Designing a nanobody against archaeal S-adenosylmethionine decarboxylase

The nanobody covered one face of a helix and an adjoining loop on its target, an archaeal S-adenosylmethionine decarboxylase. The helix offered a leucine between two glutamates, and the loop offered nonpolar side chains and exposed backbone. All structures and binding outcomes here were computed, with no affinity measurements behind them.

Target sequence: MYFQTVILYCQVNEIPTPQEAESLLLQISERLSLIAIAPPEVFIYPHPERAYLIILPIGQSHLSFETWPETRTIRILIDSCKEIDVSILKEEIVKYFSTQTLKIEEMVTRWP

Starting nanobody: EVQLVESGGGLVQAGGSLRLSCVASGISVDGRYMAWYRQPPGNERDWVATIVRDQTEYADSVKGRFTVSRDNAKNTLYLQMNSLEPEDTATYYCWDFGAKIWGQGTLVTVSS

A model of the two together, with the target as the first chain:
Amino acid sequence: MYFQTVILYCQVNEIPTPQEAESLLLQISERLSLIAIAPPEVFIYPHPERAYLIILPIGQSHLSFETWPETRTIRILIDSCKEIDVSILKEEIVKYFSTQTLKIEEMVTRWP
Amino acid sequence: EVQLVESGGGLVQAGGSLRLSCVASGISVDGRYMAWYRQPPGNERDWVATIVRDQTEYADSVKGRFTVSRDNAKNTLYLQMNSLEPEDTATYYCWDFGAKIWGQGTLVTVSS
């Protein structure tokens, strides 16, 4: 069975609102053909700068979007049983944030 | 204002067919990230199917029997339900991910 996890870190000029981040996650979900099965949920961390987490359940896994306002950092995690086209993810993020400061980490595992 | 109005529910015998409609106003259904859910009596709301652009996904319990589609000219999302079983008895809801809005629901009762 195929498993892939992709983590993208990006430093941005302005942290998006939760509503903007939800819209971006849905767009990424569509472009990667990782189709949502539940409405996204937003959780505000107990933090003075109101960092947040968004979880979007998809077919057999999920996408998440997390923020660290103190360093203007966002983190996107994609967990999937299907192949993720990492170039599409990068394209969407670079287009949306107009930034070159990003890092992508990827893990692929076949089990058993 | 954005509204979704479901219709087409009713009483049908097992093995029968029914087509549900979700008429949208305030938005165009064209290409939108939308879904059908159902709530069986006394149970939680369950995912049935998602459509976004030309991509569709179905819950295992309805694969091969249900088909989601849309008619852009009528601004309507459809759920064609074939080979209905008593376990399909539920109130069916239309959902739009972008507008984050539910319809009012339409009741489907499948008799044995």

Residues are numbered sequentially along each chain, not by an antibody scheme. Each mutant was made from the best binder so far, called the baseline.

1. The changes p.Arg53Glu and p.Gln55Phe altered CDR2. Arg53 had formed a salt bridge with target Glu30, while Gln55 hydrogen-bonded to that residue's backbone and to target Ser33. Predicted binding deteriorated sharply versus the baseline. No reliable pose emerged. Charge repulsion and lost hydrogen bonds were both plausible causes.

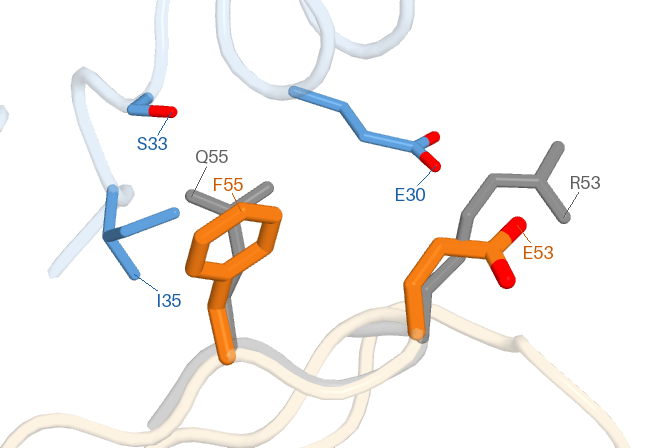
The changes p.Arg53Glu and p.Gln55Phe are overlaid on the earlier pose near target Glu30, Ser33 and Ile35, with old side chains gray, new ones orange and target residues blue. Each close-up shows one of several predicted models, with close polar atoms joined by dashes; the text follows the consensus of the predictions, so the two can differ.

2. In CDR1, p.Tyr33Trp replaced a ring that lay against target Leu26 and Ala36 and hydrogen-bonded to Ser29 and the Ala36 backbone. The model expected binding to fall steeply. It could not place the binder with confidence, perhaps because the larger indole lacked tyrosine's hydroxyl.

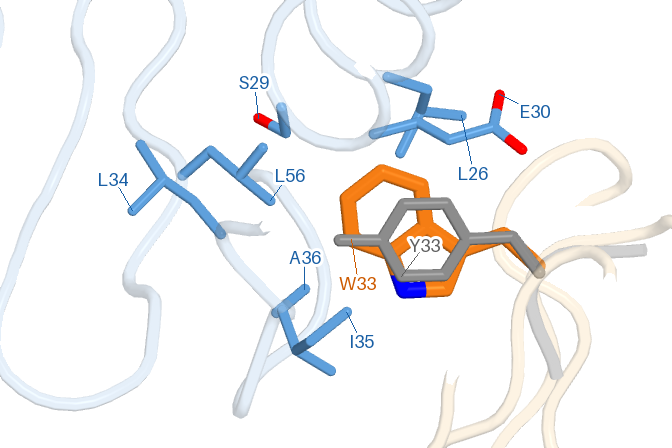
The change p.Tyr33Trp is shown with target Leu26, Ser29 and Ala36.

3. The change p.Arg53Ile removed the positive charge paired with target Glu30. Following it, the complex showed severely impaired predicted binding. The pose was uncertain, suggesting that a branched hydrocarbon could not substitute for arginine's reach and charge.

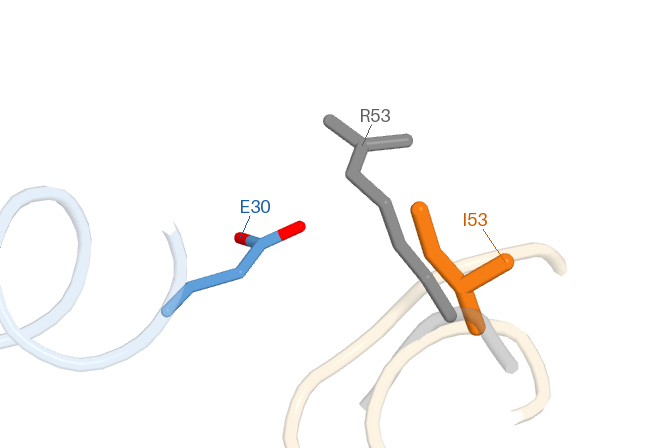
The change p.Arg53Ile is overlaid on the earlier pose beside target Glu30.

4. The changes p.Thr56Ile in CDR2 and p.Gly98Tyr in CDR3 replaced residues with no steady target contact. In this mutant, the binder's modelled hold was stronger, and both entered the baseline. Tyr98 rested against target Ser23 and Leu26 and hydrogen-bonded to the Gln27 backbone, while Ile56 made no lasting contact. Added coverage of the helix probably helped, although neither change was tested alone.

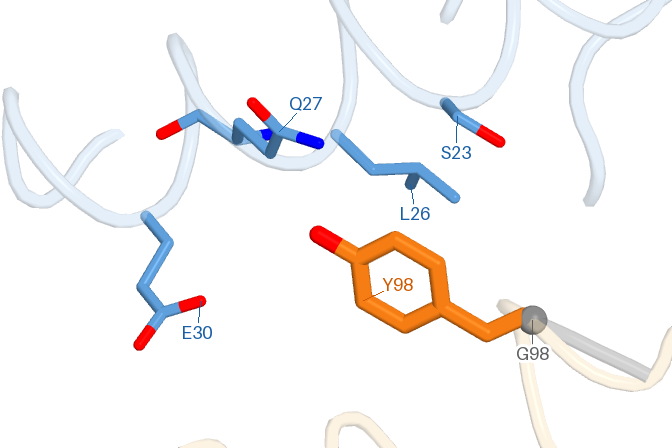
The change p.Gly98Tyr is shown with target Ser23, Leu26 and Gln27.

5. In CDR3, p.Trp95Phe shrank the ring touching target Pro39. Predicted binding improved greatly over the baseline, and the change was kept. Phe95 still met Pro39. Binder Lys100 gained packing against target Glu22 and Pro40 and a hydrogen bond to the Pro40 backbone, while binder Tyr98 lost its backbone bond. The smaller ring may have let CDR3 settle more snugly.

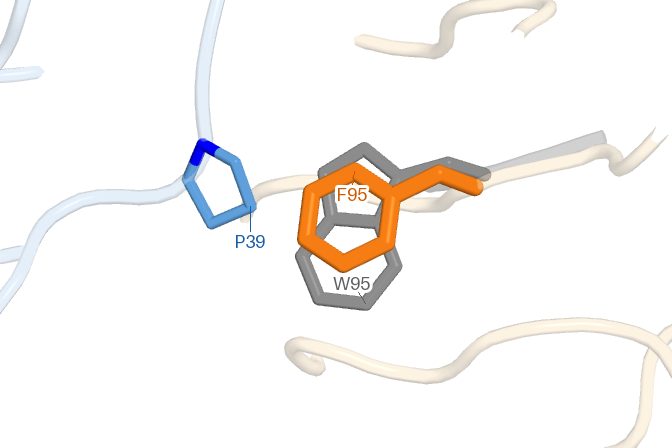
The change p.Trp95Phe appears beside target Pro39.

6. The change p.Tyr33His shortened the side chain that bridged target Ser29 and Ala36. The model expected binding to fall markedly. His33 bonded to target Glu30 instead, as did binder Tyr98, and binder Gln55 lost its bond to that residue's backbone. The new contacts apparently could not replace the link between helix and loop.

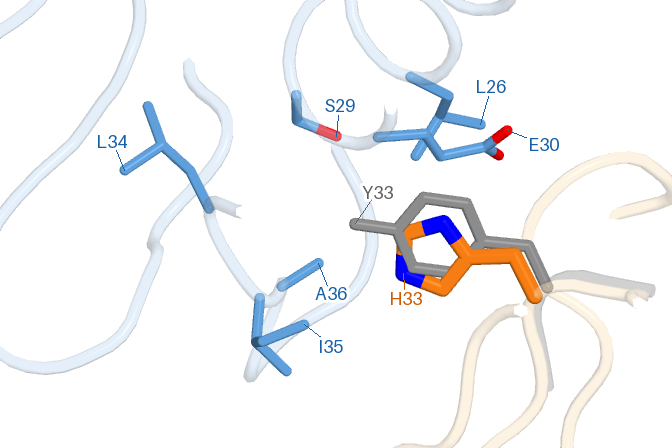
The change p.Tyr33His appears with target Ser29, Glu30 and Ala36.

7. The reversion p.Phe95Trp, at target Pro39, accompanied p.Tyr98Asn, at target Ser23 and Leu26. Following these changes, the complex showed greatly impaired computed binding. Trp95 still touched Pro39, but Asn98 only grazed the helix and binder Lys100 lost target Pro40. Both changes probably contributed.

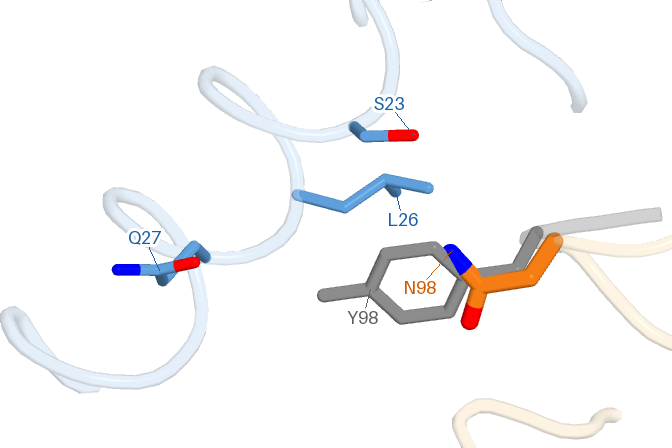
The change p.Tyr98Asn is shown with target Ser23, Leu26 and Gln27.

8. The changes p.Tyr98Glu and p.Lys100Gln replaced the ring on the target helix and the lysine that engaged target Glu22 and Pro40. The binder's predicted hold was much weaker. Glu98 scarcely reached the helix, while Gln100 touched Pro40 but offered Glu22 a hydrogen bond in place of a salt bridge. A more negative CDR3 may also have suited this acidic helix poorly.

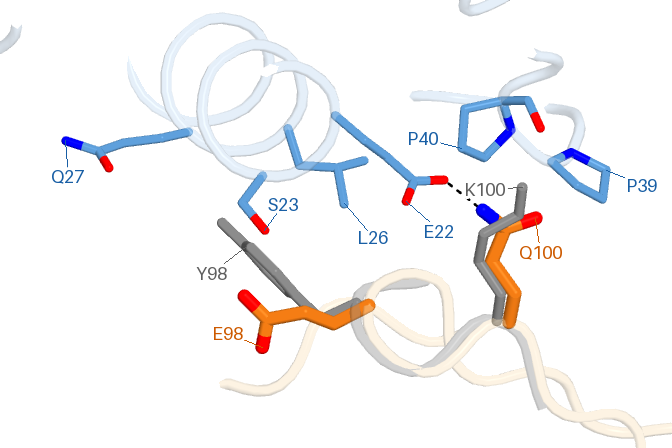
The changes p.Tyr98Glu and p.Lys100Gln appear with target Glu22, Ser23, Leu26 and Pro40.

9. In CDR2, p.Thr50Ile replaced a residue that touched target Ile35 and hydrogen-bonded to the Ala36 backbone, while in CDR3 p.Tyr98Met replaced the ring on the helix. Computed binding deteriorated sharply versus the baseline. No dependable pose was found. Losing threonine's hydroxyl was one possible cause, inseparable here from losing the ring.

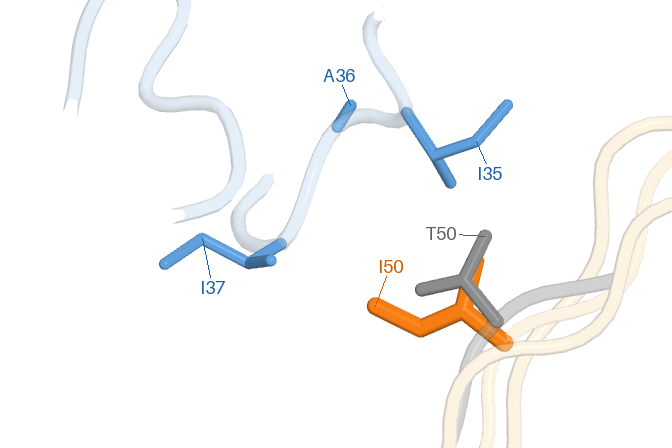
The change p.Thr50Ile is shown with target Ile35, Ala36 and Ile37.

10. The change p.Phe97Met replaced a CDR3 ring nestled among target Leu26, Ala36, Ala38 and Pro39. The model expected binding to fall. Met97 kept the first three contacts but missed Pro39, and binder Lys100 lost packing. A flexible chain seemed to fill this nonpolar patch less well than a broad ring.

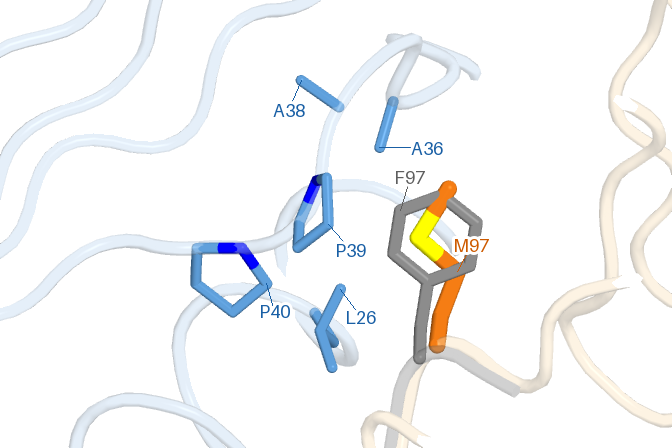
The change p.Phe97Met appears with target Leu26, Ala36, Ala38 and Pro39.

11. Together, p.Tyr98Ala and p.Lys100Gly cut back side chains that contacted target Ser23, Leu26, Glu22 and Pro40. Following these changes, the complex showed severely impaired predicted binding. The binder's position was uncertain, plausibly because packing and a salt bridge were removed at once.

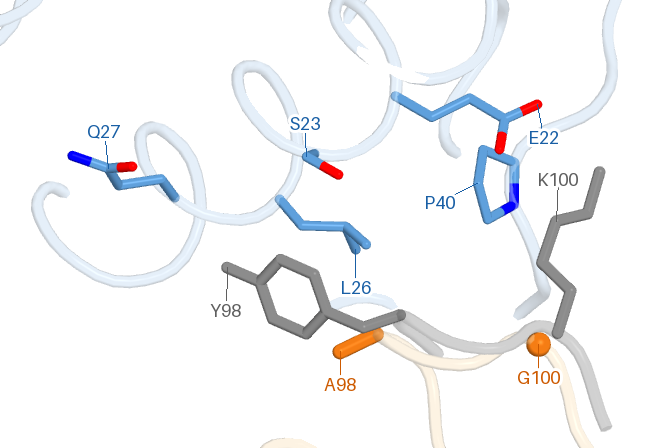
The changes p.Tyr98Ala and p.Lys100Gly are shown with target Glu22, Ser23, Leu26 and Pro40.

12. The change p.Lys100Arg exchanged one positive residue for another beside target Glu22 and Pro40. In this mutant, the binder's modelled hold was weaker. Arg100 retained the salt bridge and backbone hydrogen bond but packed against neither residue, suggesting that shape mattered as well as charge.

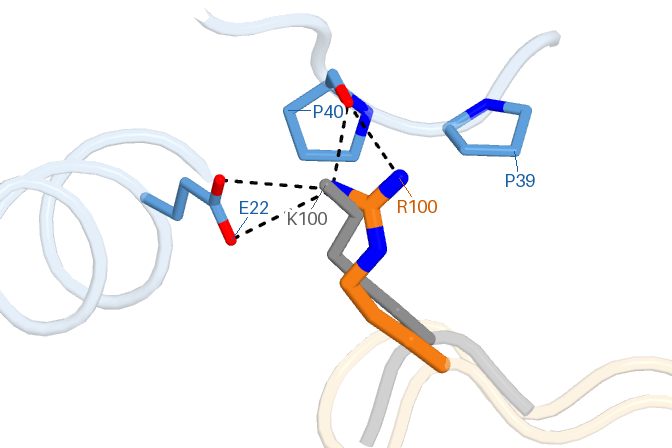
The change p.Lys100Arg appears with target Glu22, Pro39 and Pro40.

13. The change p.Thr50Gln lengthened the side chain that met target Ile35 and the Ala36 backbone. Predicted binding deteriorated greatly versus the baseline, and no trustworthy pose remained. Glutamine can form hydrogen bonds, but its amide probably lay too far out to reproduce threonine's.

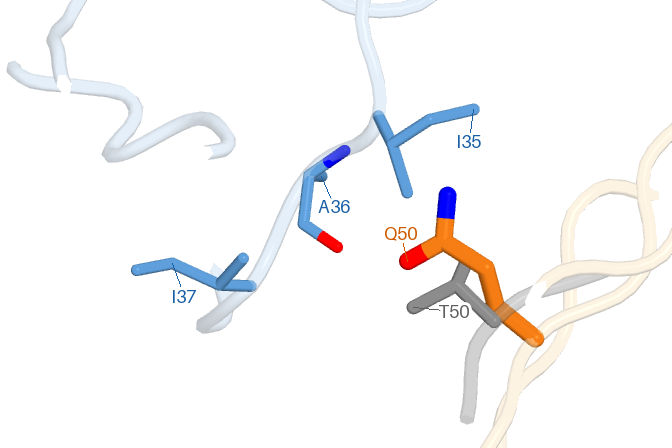
The change p.Thr50Gln is shown with target Ile35, Ala36 and Ile37.

14. The change p.Tyr33Phe deleted the hydroxyl at target Ser29 and Ala36, while p.Tyr98Asp replaced the ring at Ser23 and Leu26. The model expected binding to fall steeply. The pose was unresolved. Lost hydrogen bonds, lost packing and added negative charge could each have contributed.

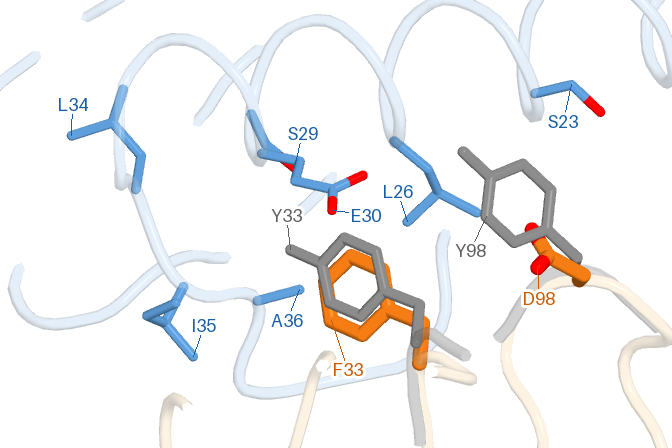
The changes p.Tyr33Phe and p.Tyr98Asp appear with target Ser23, Leu26, Ser29 and Ala36.

15. The changes p.Tyr33Met and p.Tyr98Trp replaced both tyrosines touching target Leu26. Afterwards, the complex showed much poorer computed binding. Trp98 spread along the helix and hydrogen-bonded to target Glu30, while Met33 touched Leu26 and Glu30 without bonding to Ser29 or Ala36. Wider coverage apparently did not compensate for those bonds and for contacts lost elsewhere.

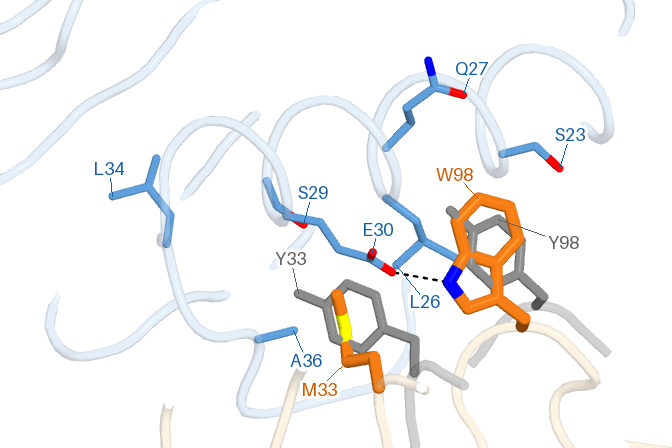
The changes p.Tyr33Met and p.Tyr98Trp are shown with target Leu26, Ser29, Glu30 and Ala36.

16. The change p.Tyr33Arg put a long, charged chain where tyrosine had met target Leu26, Ser29 and Ala36. The binder's predicted hold was far weaker, and its placement was doubtful. Like the other replacements here, arginine presumably could not match a ring tipped with a well-placed hydroxyl.

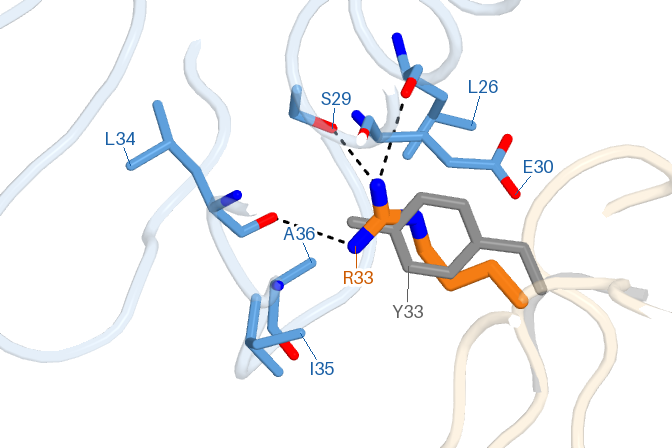
The change p.Tyr33Arg appears with target Leu26, Ser29 and Ala36.

17. The change p.Gln55Val replaced the hydrogen-bonding partner of target Glu30 and Ser33, and p.Tyr98Gln replaced the ring at Ser23 and Leu26. Predicted binding deteriorated versus the baseline. Val55 touched only target Ile35, while Gln98 bonded to Ser23 but lost Leu26. Either loss could have explained the decline.

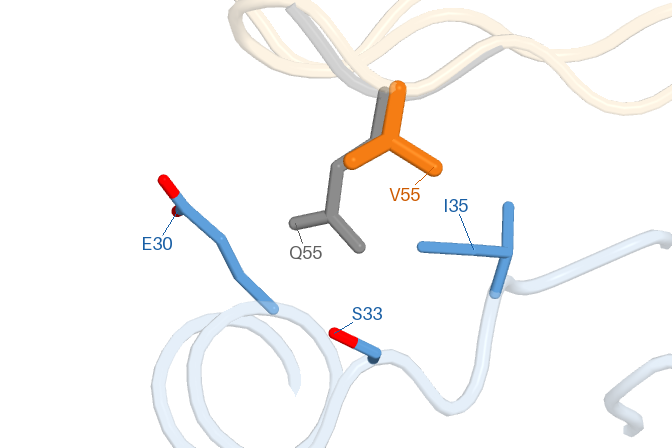
The change p.Gln55Val is shown with target Glu30, Ser33 and Ile35.

18. The change p.Val29Ile, at a CDR1 position without steady target contact, accompanied p.Tyr98Asp, at target Ser23 and Leu26. The model expected binding to fall. Ile29 gained no contact, and Asp98 only brushed the helix. The decline was milder than in mutant 14, which shared Asp98, hinting that the missing hydroxyl of binder Tyr33 had mattered there.

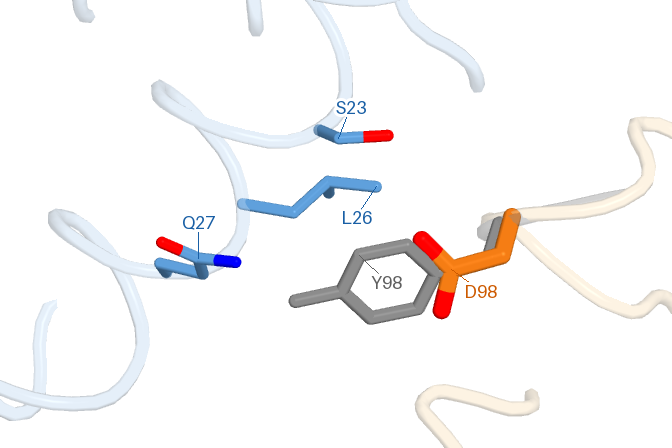
The change p.Tyr98Asp appears with target Ser23, Leu26 and Gln27.

The best design was mutant 5, which carried p.Thr56Ile, p.Trp95Phe and p.Gly98Tyr. Its interface was confidently modelled, and its predicted binding was far better than that of the starting nanobody.

Final sequence: EVQLVESGGGLVQAGGSLRLSCVASGISVDGRYMAWYRQPPGNERDWVATIVRDQIEYADSVKGRFTVSRDNAKNTLYLQMNSLEPEDTATYYCFDFYAKIWGQGTLVTVSS

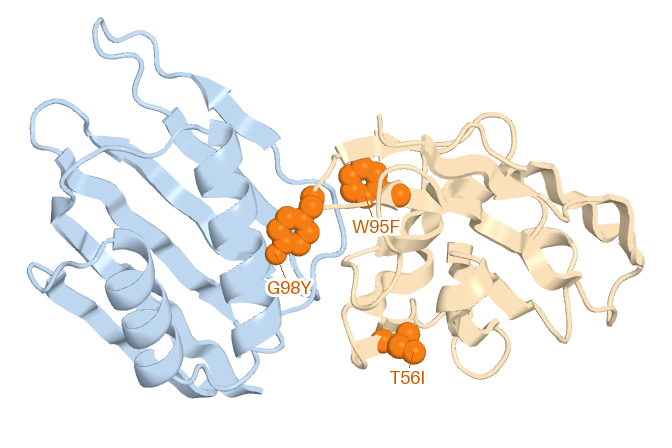
The final complex is shown with the target pale blue, the binder pale orange and the side chains that differ from the start as orange spheres.

The predictions favored a binder that joined the target's helix and loop through closely fitted polar contacts. They preferred tyrosine at binder position 33 for target Ser29 and Ala36, and a short hydroxyl-bearing threonine at 50 for the Ala36 backbone. Positive residues suited the helix's glutamates, with binder Arg53 facing target Glu30 and binder Lys100 facing target Glu22. Binder Gln55 added hydrogen bonds, although it was never changed alone. Framework residues Tyr37, Trp47 and Trp102 also met the loop but went untested.

In CDR3, the predictions favored aromatic rings of suitable size: phenylalanine rather than tryptophan at 95, phenylalanine at 97 over the nonpolar patch and, on the evidence of paired changes, tyrosine at 98 against the helix. They argued against replacing binder Tyr33 or Thr50, removing either positive charge, or putting small or acidic residues at 98. Even the conservative exchange of lysine for arginine at 100 lowered predicted binding.